# Nanobody variants against CarH

The target was the HTH-type transcriptional repressor CarH from Desulfovibrionaceae.

Target sequence: MTDAPRSKTWKIGQIAELVGLKPFVLRYWETEFPQLAPIRTPKGQRVYTEEHLRLIRIIQRCMHEEGMTLEGTRRRLAEGERRDALKTMVERELLSIRSLLDPEDAP

Starting nanobody sequence: EVQLVESGGGLVQPGRSLTLSCAASGFTVEYVRTGWYRQAPGKQRELVAAIMMSNTLYADSVKGRFTISRDNAKNSIYLQMNSLRPEDTALYYCAAPIGNPEAKEYWGQGTQVTVSS

Backbone model:
Amino acid sequence: MTDAPRSKTWKIGQIAELVGLKPFVLRYWETEFPQLAPIRTPKGQRVYTEEHLRLIRIIQRCMHEEGMTLEGTRRRLAEGERRDALKTMVERELLSIRSLLDPEDAP
Amino acid sequence: EVQLVESGGGLVQPGRSLTLSCAASGFTVEYVRTGWYRQAPGKQRELVAAIMMSNTLYADSVKGRFTISRDNAKNSIYLQMNSLRPEDTALYYCAAPIGNPEAKEYWGQGTQVTVSS
Repeated sequence: MTDAPRSKTWKIGQIAELVGLKPFVLRYWETEFPQLAPIRTPKGQRVYTEEHLRLIRIIQRCMHEEGMTLEGTRRRLAEGERRDALKTMVERELLSIRSLLDPEDAP
Repeated sequence: EVQLVESGGGLVQPGRSLTLSCAASGFTVEYVRTGWYRQAPGKQRELVAAIMMSNTLYADSVKGRFTISRDNAKNSIYLQMNSLRPEDTALYYCAAPIGNPEAKEYWGQGTQVTVSS
């Protein structure tokens, strides 16, 4: 049995306290913001990562500082997710191009 | 501890207005869909109105007559009920979260609204 993912993780009570929310609020946000879907341990406990913490902080800013709609907040999160995915794709493409230019280092 | 406390119910004549209030404690009302259900005698509870962030929902039977709002400083929501009708007579409950099957729902004790001549 693995103890946790390799990056820093929290159980729901720990991350809820860290961000100043009650656990039921965070569970509710999971239904409204699919990007917050937690990792589940073999015992069925929710564990949250630094990425989840970052997303929770974005939602809090959207609510408190910007007065955004629910749809606007979802869009902000989806745009961030897309940007991260595109960055990863570009990085893989660059590594692939490097392999073609130097075949001795290719797998 | 999570609590929801309703107030503002009463006896009013048809066509009049009434404002219900719900004070929430133990959580930030802005962060969850919070709203109003009502239950008339012998009927099932029905959703009346709900609010989350800038989004609002209304039952068809109350659209254009009722307005839900939130005051973040008071951690409260309100239901402004205009053009009241006898069929609006019910026990009105504040509840949160609304629409989350995985979360425990918290309910207030209810406040009675009676619309009669």

The structures and binding outcomes below are all predictions, with no laboratory measurements behind them.

Variant 1. V32G, in CDR1, reduced predicted binding relative to the starting nanobody, which remained the parent sequence. V32 had rested against target V25 and Y28, and the glycine variant could not be placed reliably. Removing the side chain probably cost a hydrophobic contact and loosened the loop.

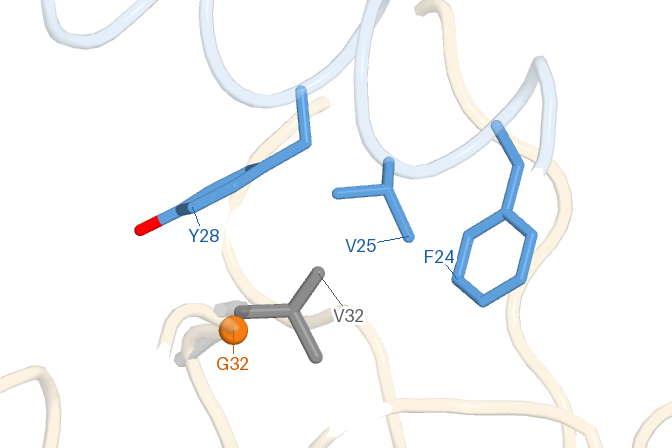
V32G overlaid on the parent pose, with the old side chain in gray, the new residue in orange and target F24, V25 and Y28 in blue. Dashes in these pictures mark polar contacts in a single prediction; some don't hold up in repeat predictions, and the text doesn't count them.

Variant 2. Predicted binding was reduced by M52V in CDR2. Methionine had reached target Y28, E32 and L70, whereas valine gave no dependable pose. The shorter, branched side chain may have been unable to span that patch with the rest of this sequence unchanged.

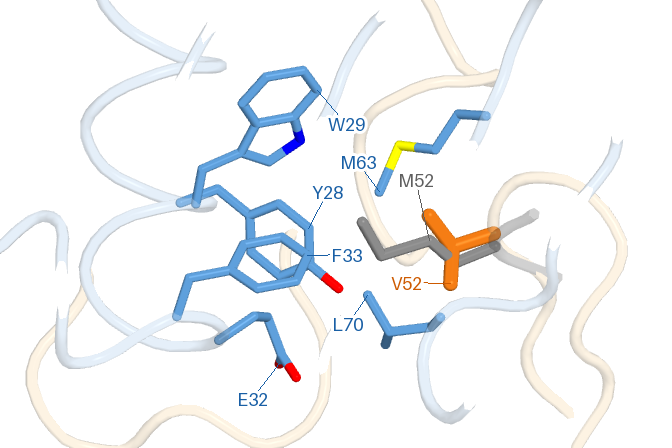
M52V beside target Y28, E32, M63 and L70.

Variant 3. M53F, at the next CDR2 position, reduced predicted binding. M53 had lain against target M63, T69 and L70, and the mutant's placement was uncertain. Phenylalanine is also hydrophobic, so the likely problem was shape: a rigid ring cannot bend along a surface as methionine can.

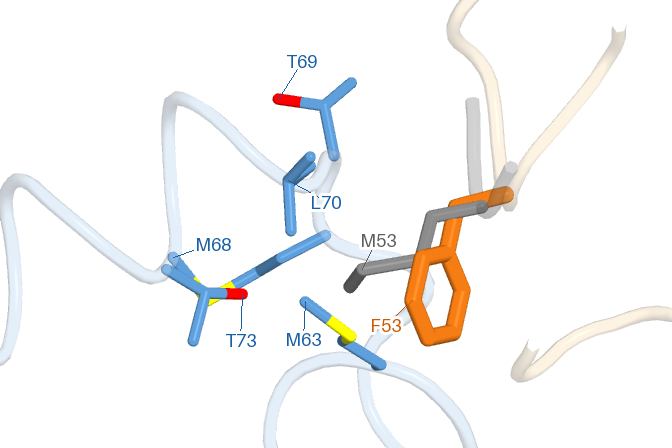
M53F among target M63, M68, T69 and L70.

Variant 4. With Y31I in CDR1, predicted binding was reduced. Y31 had packed against target L21, W29, M63 and H64, hydrogen bonding to H64 and, through its own backbone, to W29. No convincing complex emerged with isoleucine, which presumably could replace neither the broad ring nor its polar tip.

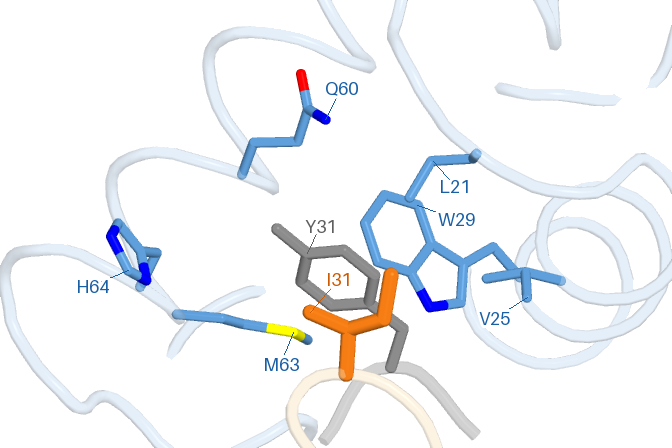
Y31I with target L21, W29, M63 and H64.

Variant 5. The conservative mutation Y31F reduced predicted binding and left the pose unresolved. Phenylalanine kept the ring and lacked only the hydroxyl. This suggested that the hydrogen bond to target H64 mattered, and that aromatic packing alone was insufficient here.

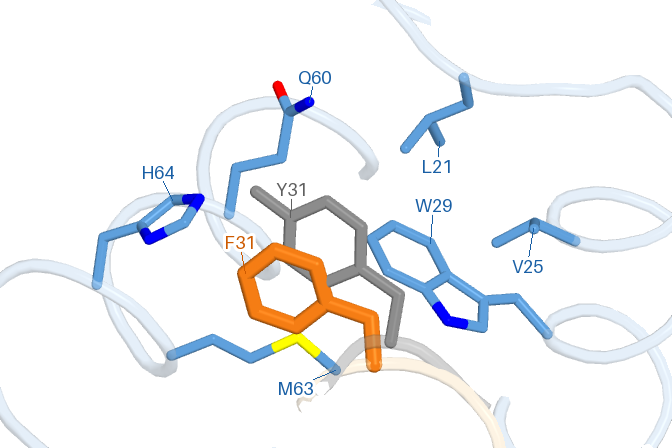
Y31F overlaid on the parent pose near target L21, W29, Q60 and H64.

Variant 6. Y106H, in CDR3, reduced predicted binding. Y106 had contacted target F24, as had binder V2, F27 and P97. The variant had no reliable pose, perhaps because the smaller, more polar histidine ring was a poorer partner for that hydrophobic side chain.

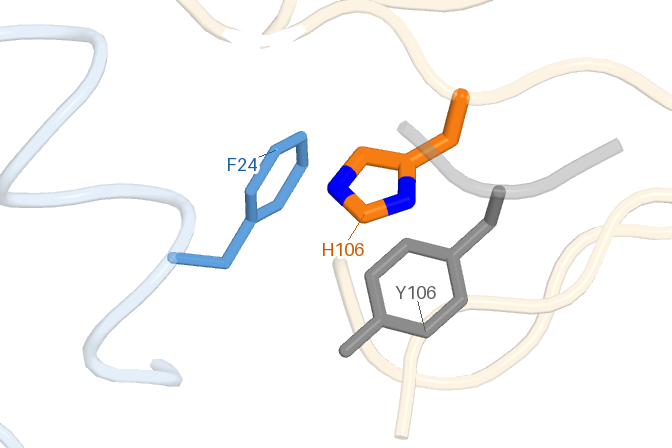
Y106H next to target F24.

Variant 7. Together, E30W and Y31T in CDR1 and N55F in CDR2 reduced predicted binding. E30 had only grazed target M63 and H64, but Y31 had packed extensively there, and N55 had hydrogen bonded to the backbone of target L70. The new contacts could not be established. Losing the tyrosine was a plausible cause given variants 4 and 5, although the mutations were not separated.

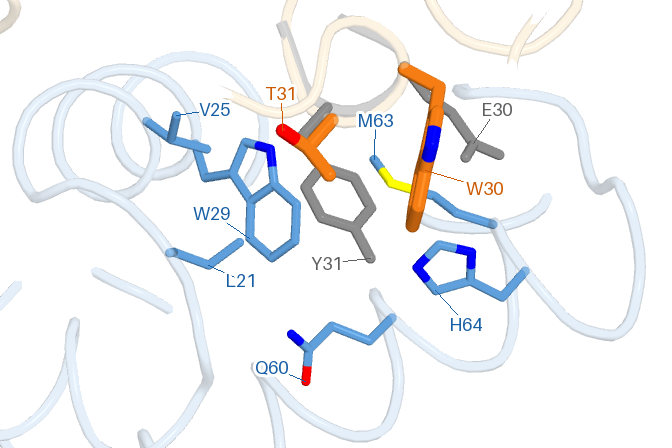
Y31T and E30W overlaid on the parent pose by target L21, W29, M63 and H64.

Variant 8. F27Y, in CDR1, left predicted binding essentially unchanged. Tyrosine lay against target F24 as phenylalanine had, and binder V32 picked up a contact with F24 as well. The added hydroxyl appeared to be tolerated without offering any advantage, and the parent sequence kept F27.

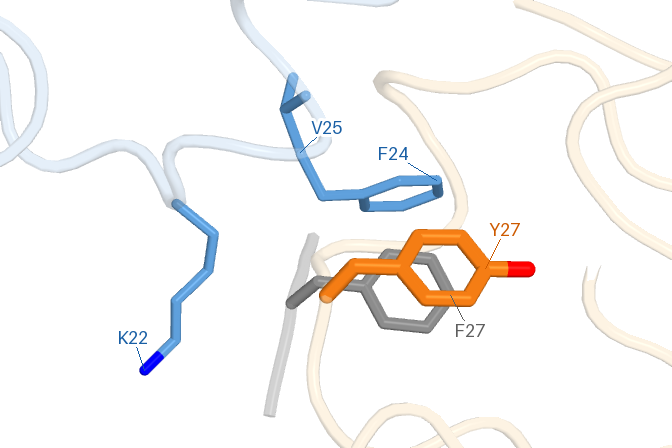
F27Y alongside target K22, F24 and V25.

Variant 9. Combining R33L, N55I and N100G, one in each CDR, reduced predicted binding. R33 had formed a salt bridge with target E32 and both packed against and hydrogen bonded to target Y28. N55 had bonded to the target L70 backbone, and N100 had touched Y28. None of the replacements could make side-chain hydrogen bonds, which may explain why no clear binding mode was found.

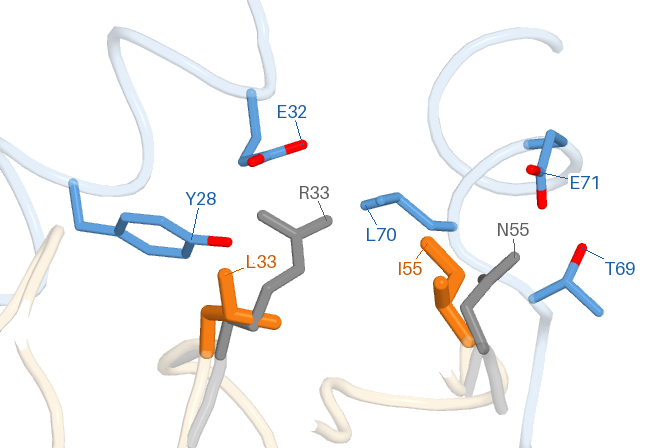
N55I and R33L overlaid on the parent pose near target Y28, E32, T69 and L70.

Variant 10. Predicted binding was reduced with E30D, M53V and E102Y, and the complex was poorly defined. Binder E30 had been marginal, and E102 in CDR3 had only brushed target R46. Shortening M53, which had engaged target M63, T69 and L70, seemed the likeliest cause, but it was not tested alone.

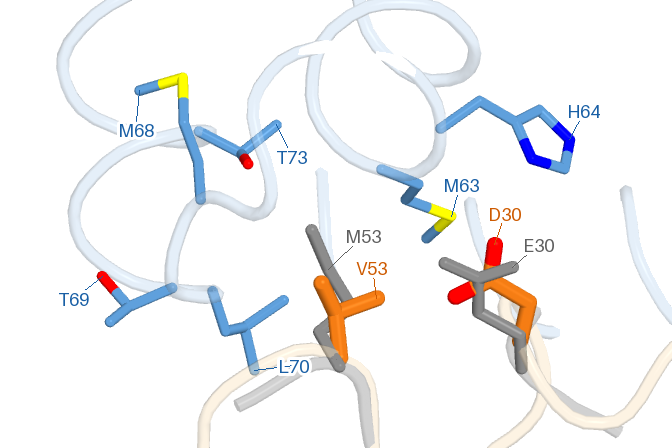
M53V and E30D overlaid on the parent pose beside target M63, H64, T69 and L70.

Variant 11. M53L on its own reduced predicted binding, with no trustworthy pose. Leucine is close to methionine in size and hydrophobicity, but it is branched. Together with the phenylalanine and valine results, this suggested that the surface around target M63, T69 and L70 suited a slender, flexible chain.

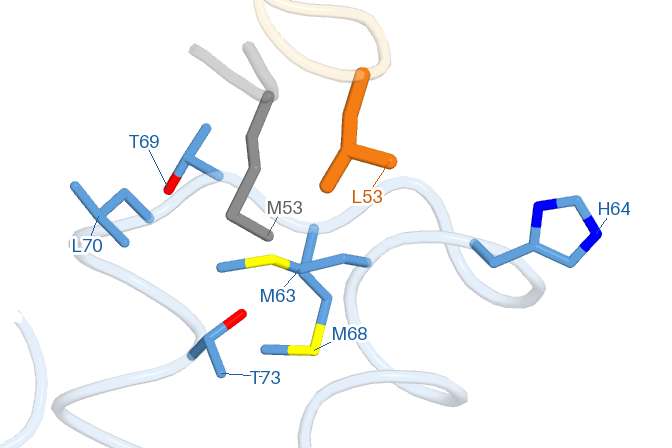
M53L among target M63, M68, T69 and L70.

Variant 12. S54R in CDR2, with N100W and A103Y in CDR3, reduced predicted binding. S54 had hydrogen bonded to the backbone of target G67 and touched T69, N100 had met target Y28, and A103 had lacked a steady partner. Every replacement was much larger, so crowding was possible, but the model was too uncertain to locate a clash.

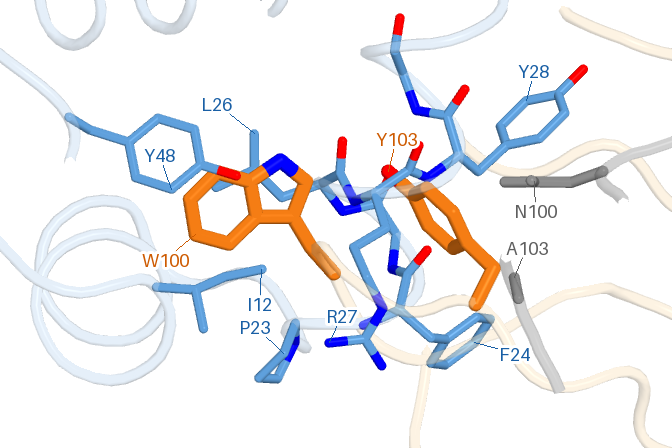
N100W and A103Y overlaid on the parent pose near target F24, R27, Y28 and Y48.

Variant 13. The CDR1 mutation R33W reduced predicted binding, and the nanobody took no well-defined position. Tryptophan could in principle pack against target Y28, but it could not reproduce arginine's salt bridge to target E32. Either the lost charge or the rigid bulk may have been responsible.

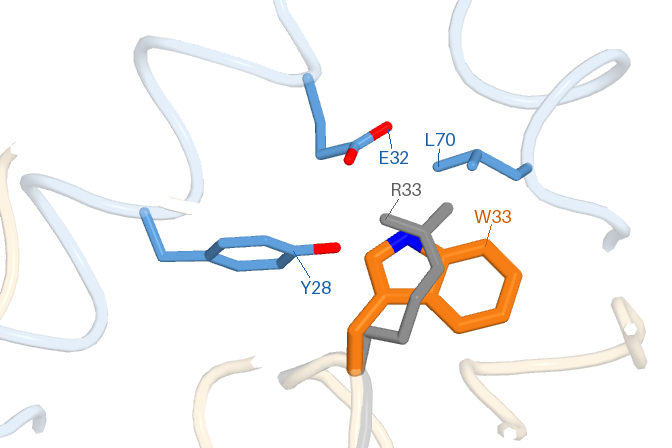
R33W overlaid on the parent pose with target Y28, E32 and L70.

Variant 14. With E30F, P97I and N100F, predicted binding was reduced. In the parent sequence, P97 in CDR3 had sat against target F24 and Y28, N100 had also met Y28, and binder E30 had been peripheral. The more hydrophobic variant yielded no credible pose. Proline may have helped shape CDR3 for these aromatic residues, though its role was not isolated.

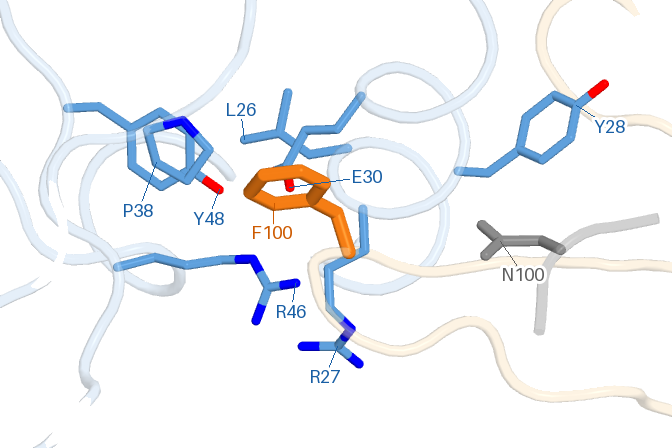
N100F overlaid on the parent pose by target R27, Y28, R46 and Y48.

Variant 15. Y31L, S54G and N100F jointly reduced predicted binding, leaving the interface undetermined. The mutations removed the tyrosine that had bonded to target H64 and the serine hydroxyl that had bonded to target G67, and enlarged a side chain beside target Y28. The result matched the other Y31 replacements, although any of the three could have contributed.

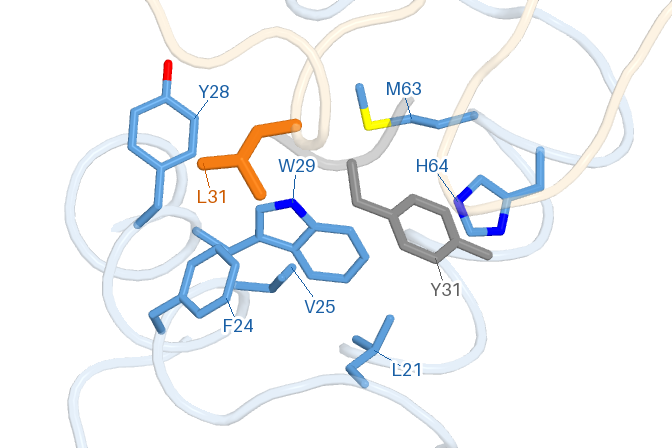
Y31L with target L21, W29, M63 and H64.

Variant 16. M52F greatly improved predicted binding and gave the new parent sequence. Phenylalanine kept methionine's contacts with target Y28, E32 and L70 and added target M63. Nearby, binder S54 shifted its packing from target T69 to G67. In this background, the ring probably filled the largely hydrophobic space between Y28, M63 and L70 more completely.

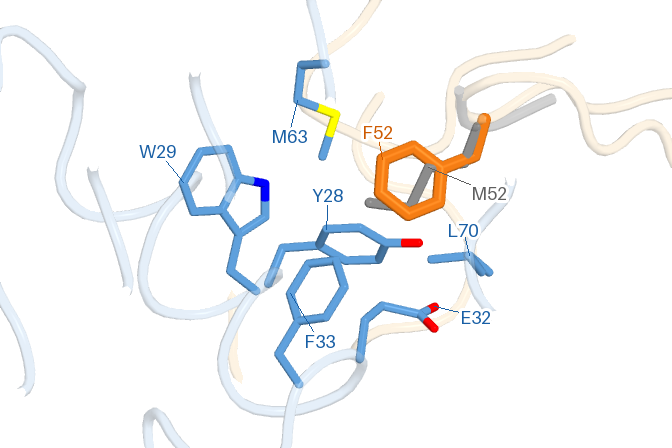
M52F beside target Y28, E32, M63 and L70.

Variant 17. Adding E30M to the F52 parent sequence improved predicted binding, and the mutation was carried forward. Glutamate had packed against target M63 alone in that parent, while methionine reached both M63 and H64. A flexible, uncharged chain likely suited this partly nonpolar edge better than a carboxylate, which is costly to remove from water.

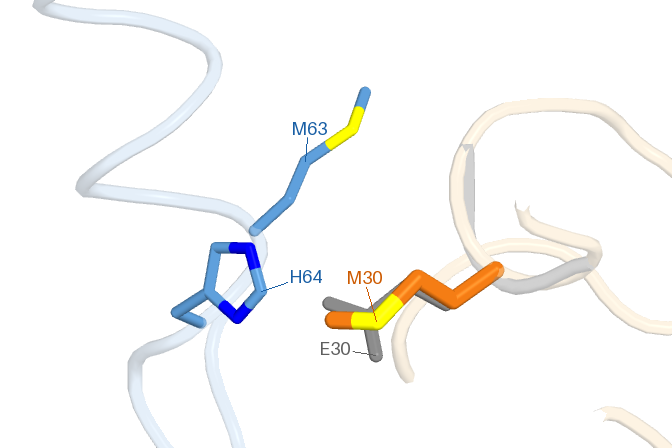
E30M next to target M63 and H64.

Variant 18. F52V and L57E in CDR2, with P101G in CDR3, improved predicted binding, and all three were kept. V52 touched only target L70, giving up Y28, E32 and M63, and positions 57 and 101 had no steady target contact before or after. Elsewhere, binder N55 gained target T69 and binder A103 gained target R27, while binder N100 lost target T31. These contacts did not readily explain the gain, especially as valine had reduced predicted binding in variant 2. Glycine may have let CDR3 settle differently, but no single mutation could be credited.

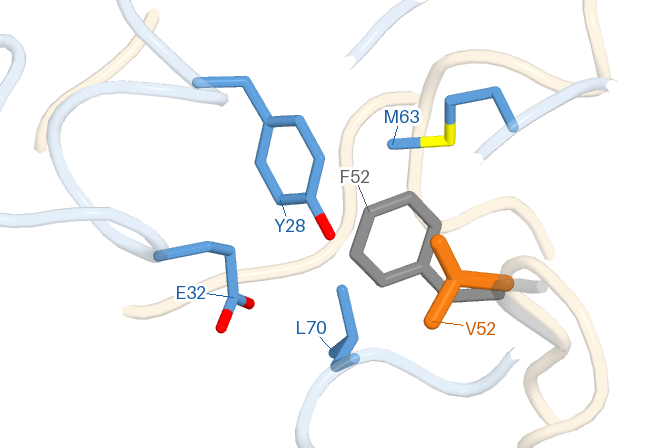
F52V beside target Y28, E32, M63 and L70.

Variant 18 was the best design overall, with greatly improved predicted binding over the start. It differed from the starting nanobody by E30M, M52V, L57E and P101G.

Final nanobody sequence: EVQLVESGGGLVQPGRSLTLSCAASGFTVMYVRTGWYRQAPGKQRELVAAIVMSNTEYADSVKGRFTISRDNAKNSIYLQMNSLRPEDTALYYCAAPIGNGEAKEYWGQGTQVTVSS

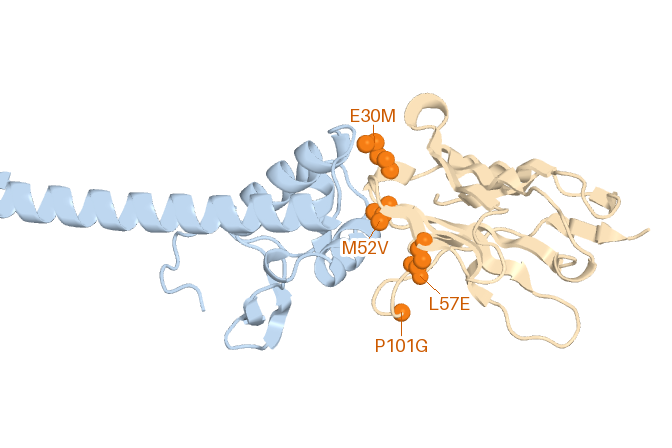
The final complex, with the target in pale blue, the nanobody in pale orange and side chains that differ from the start as orange spheres.

The predictions favored a binder that covered target F24 and Y28, the patch around W29, M63 and H64, and the stretch from G67 to L70. In CDR1, they favored tyrosine at 31, with both ring and hydroxyl, flanked by methionine at 30 and valine at 32. Arginine was preferred to tryptophan at 33, although it retained only its packing against target Y28 in the final model. In CDR2, they favored unbranched M53, with the small polar S54 and N55 hydrogen bonding to the target backbone. Binder V2, F27, P97 and Y106 surrounded target F24, with either phenylalanine or tyrosine accepted at 27.

Position 52 held a hydrophobic residue whose preferred size depended on context: phenylalanine in the starting background, while valine did well only alongside M30, E57 and G101. The predictions disfavored replacing Y31, putting a branch or ring at 53, removing the side chain at 32 and using histidine at 106. They also disfavored the combinations that traded polar contact residues for bulky hydrophobic ones.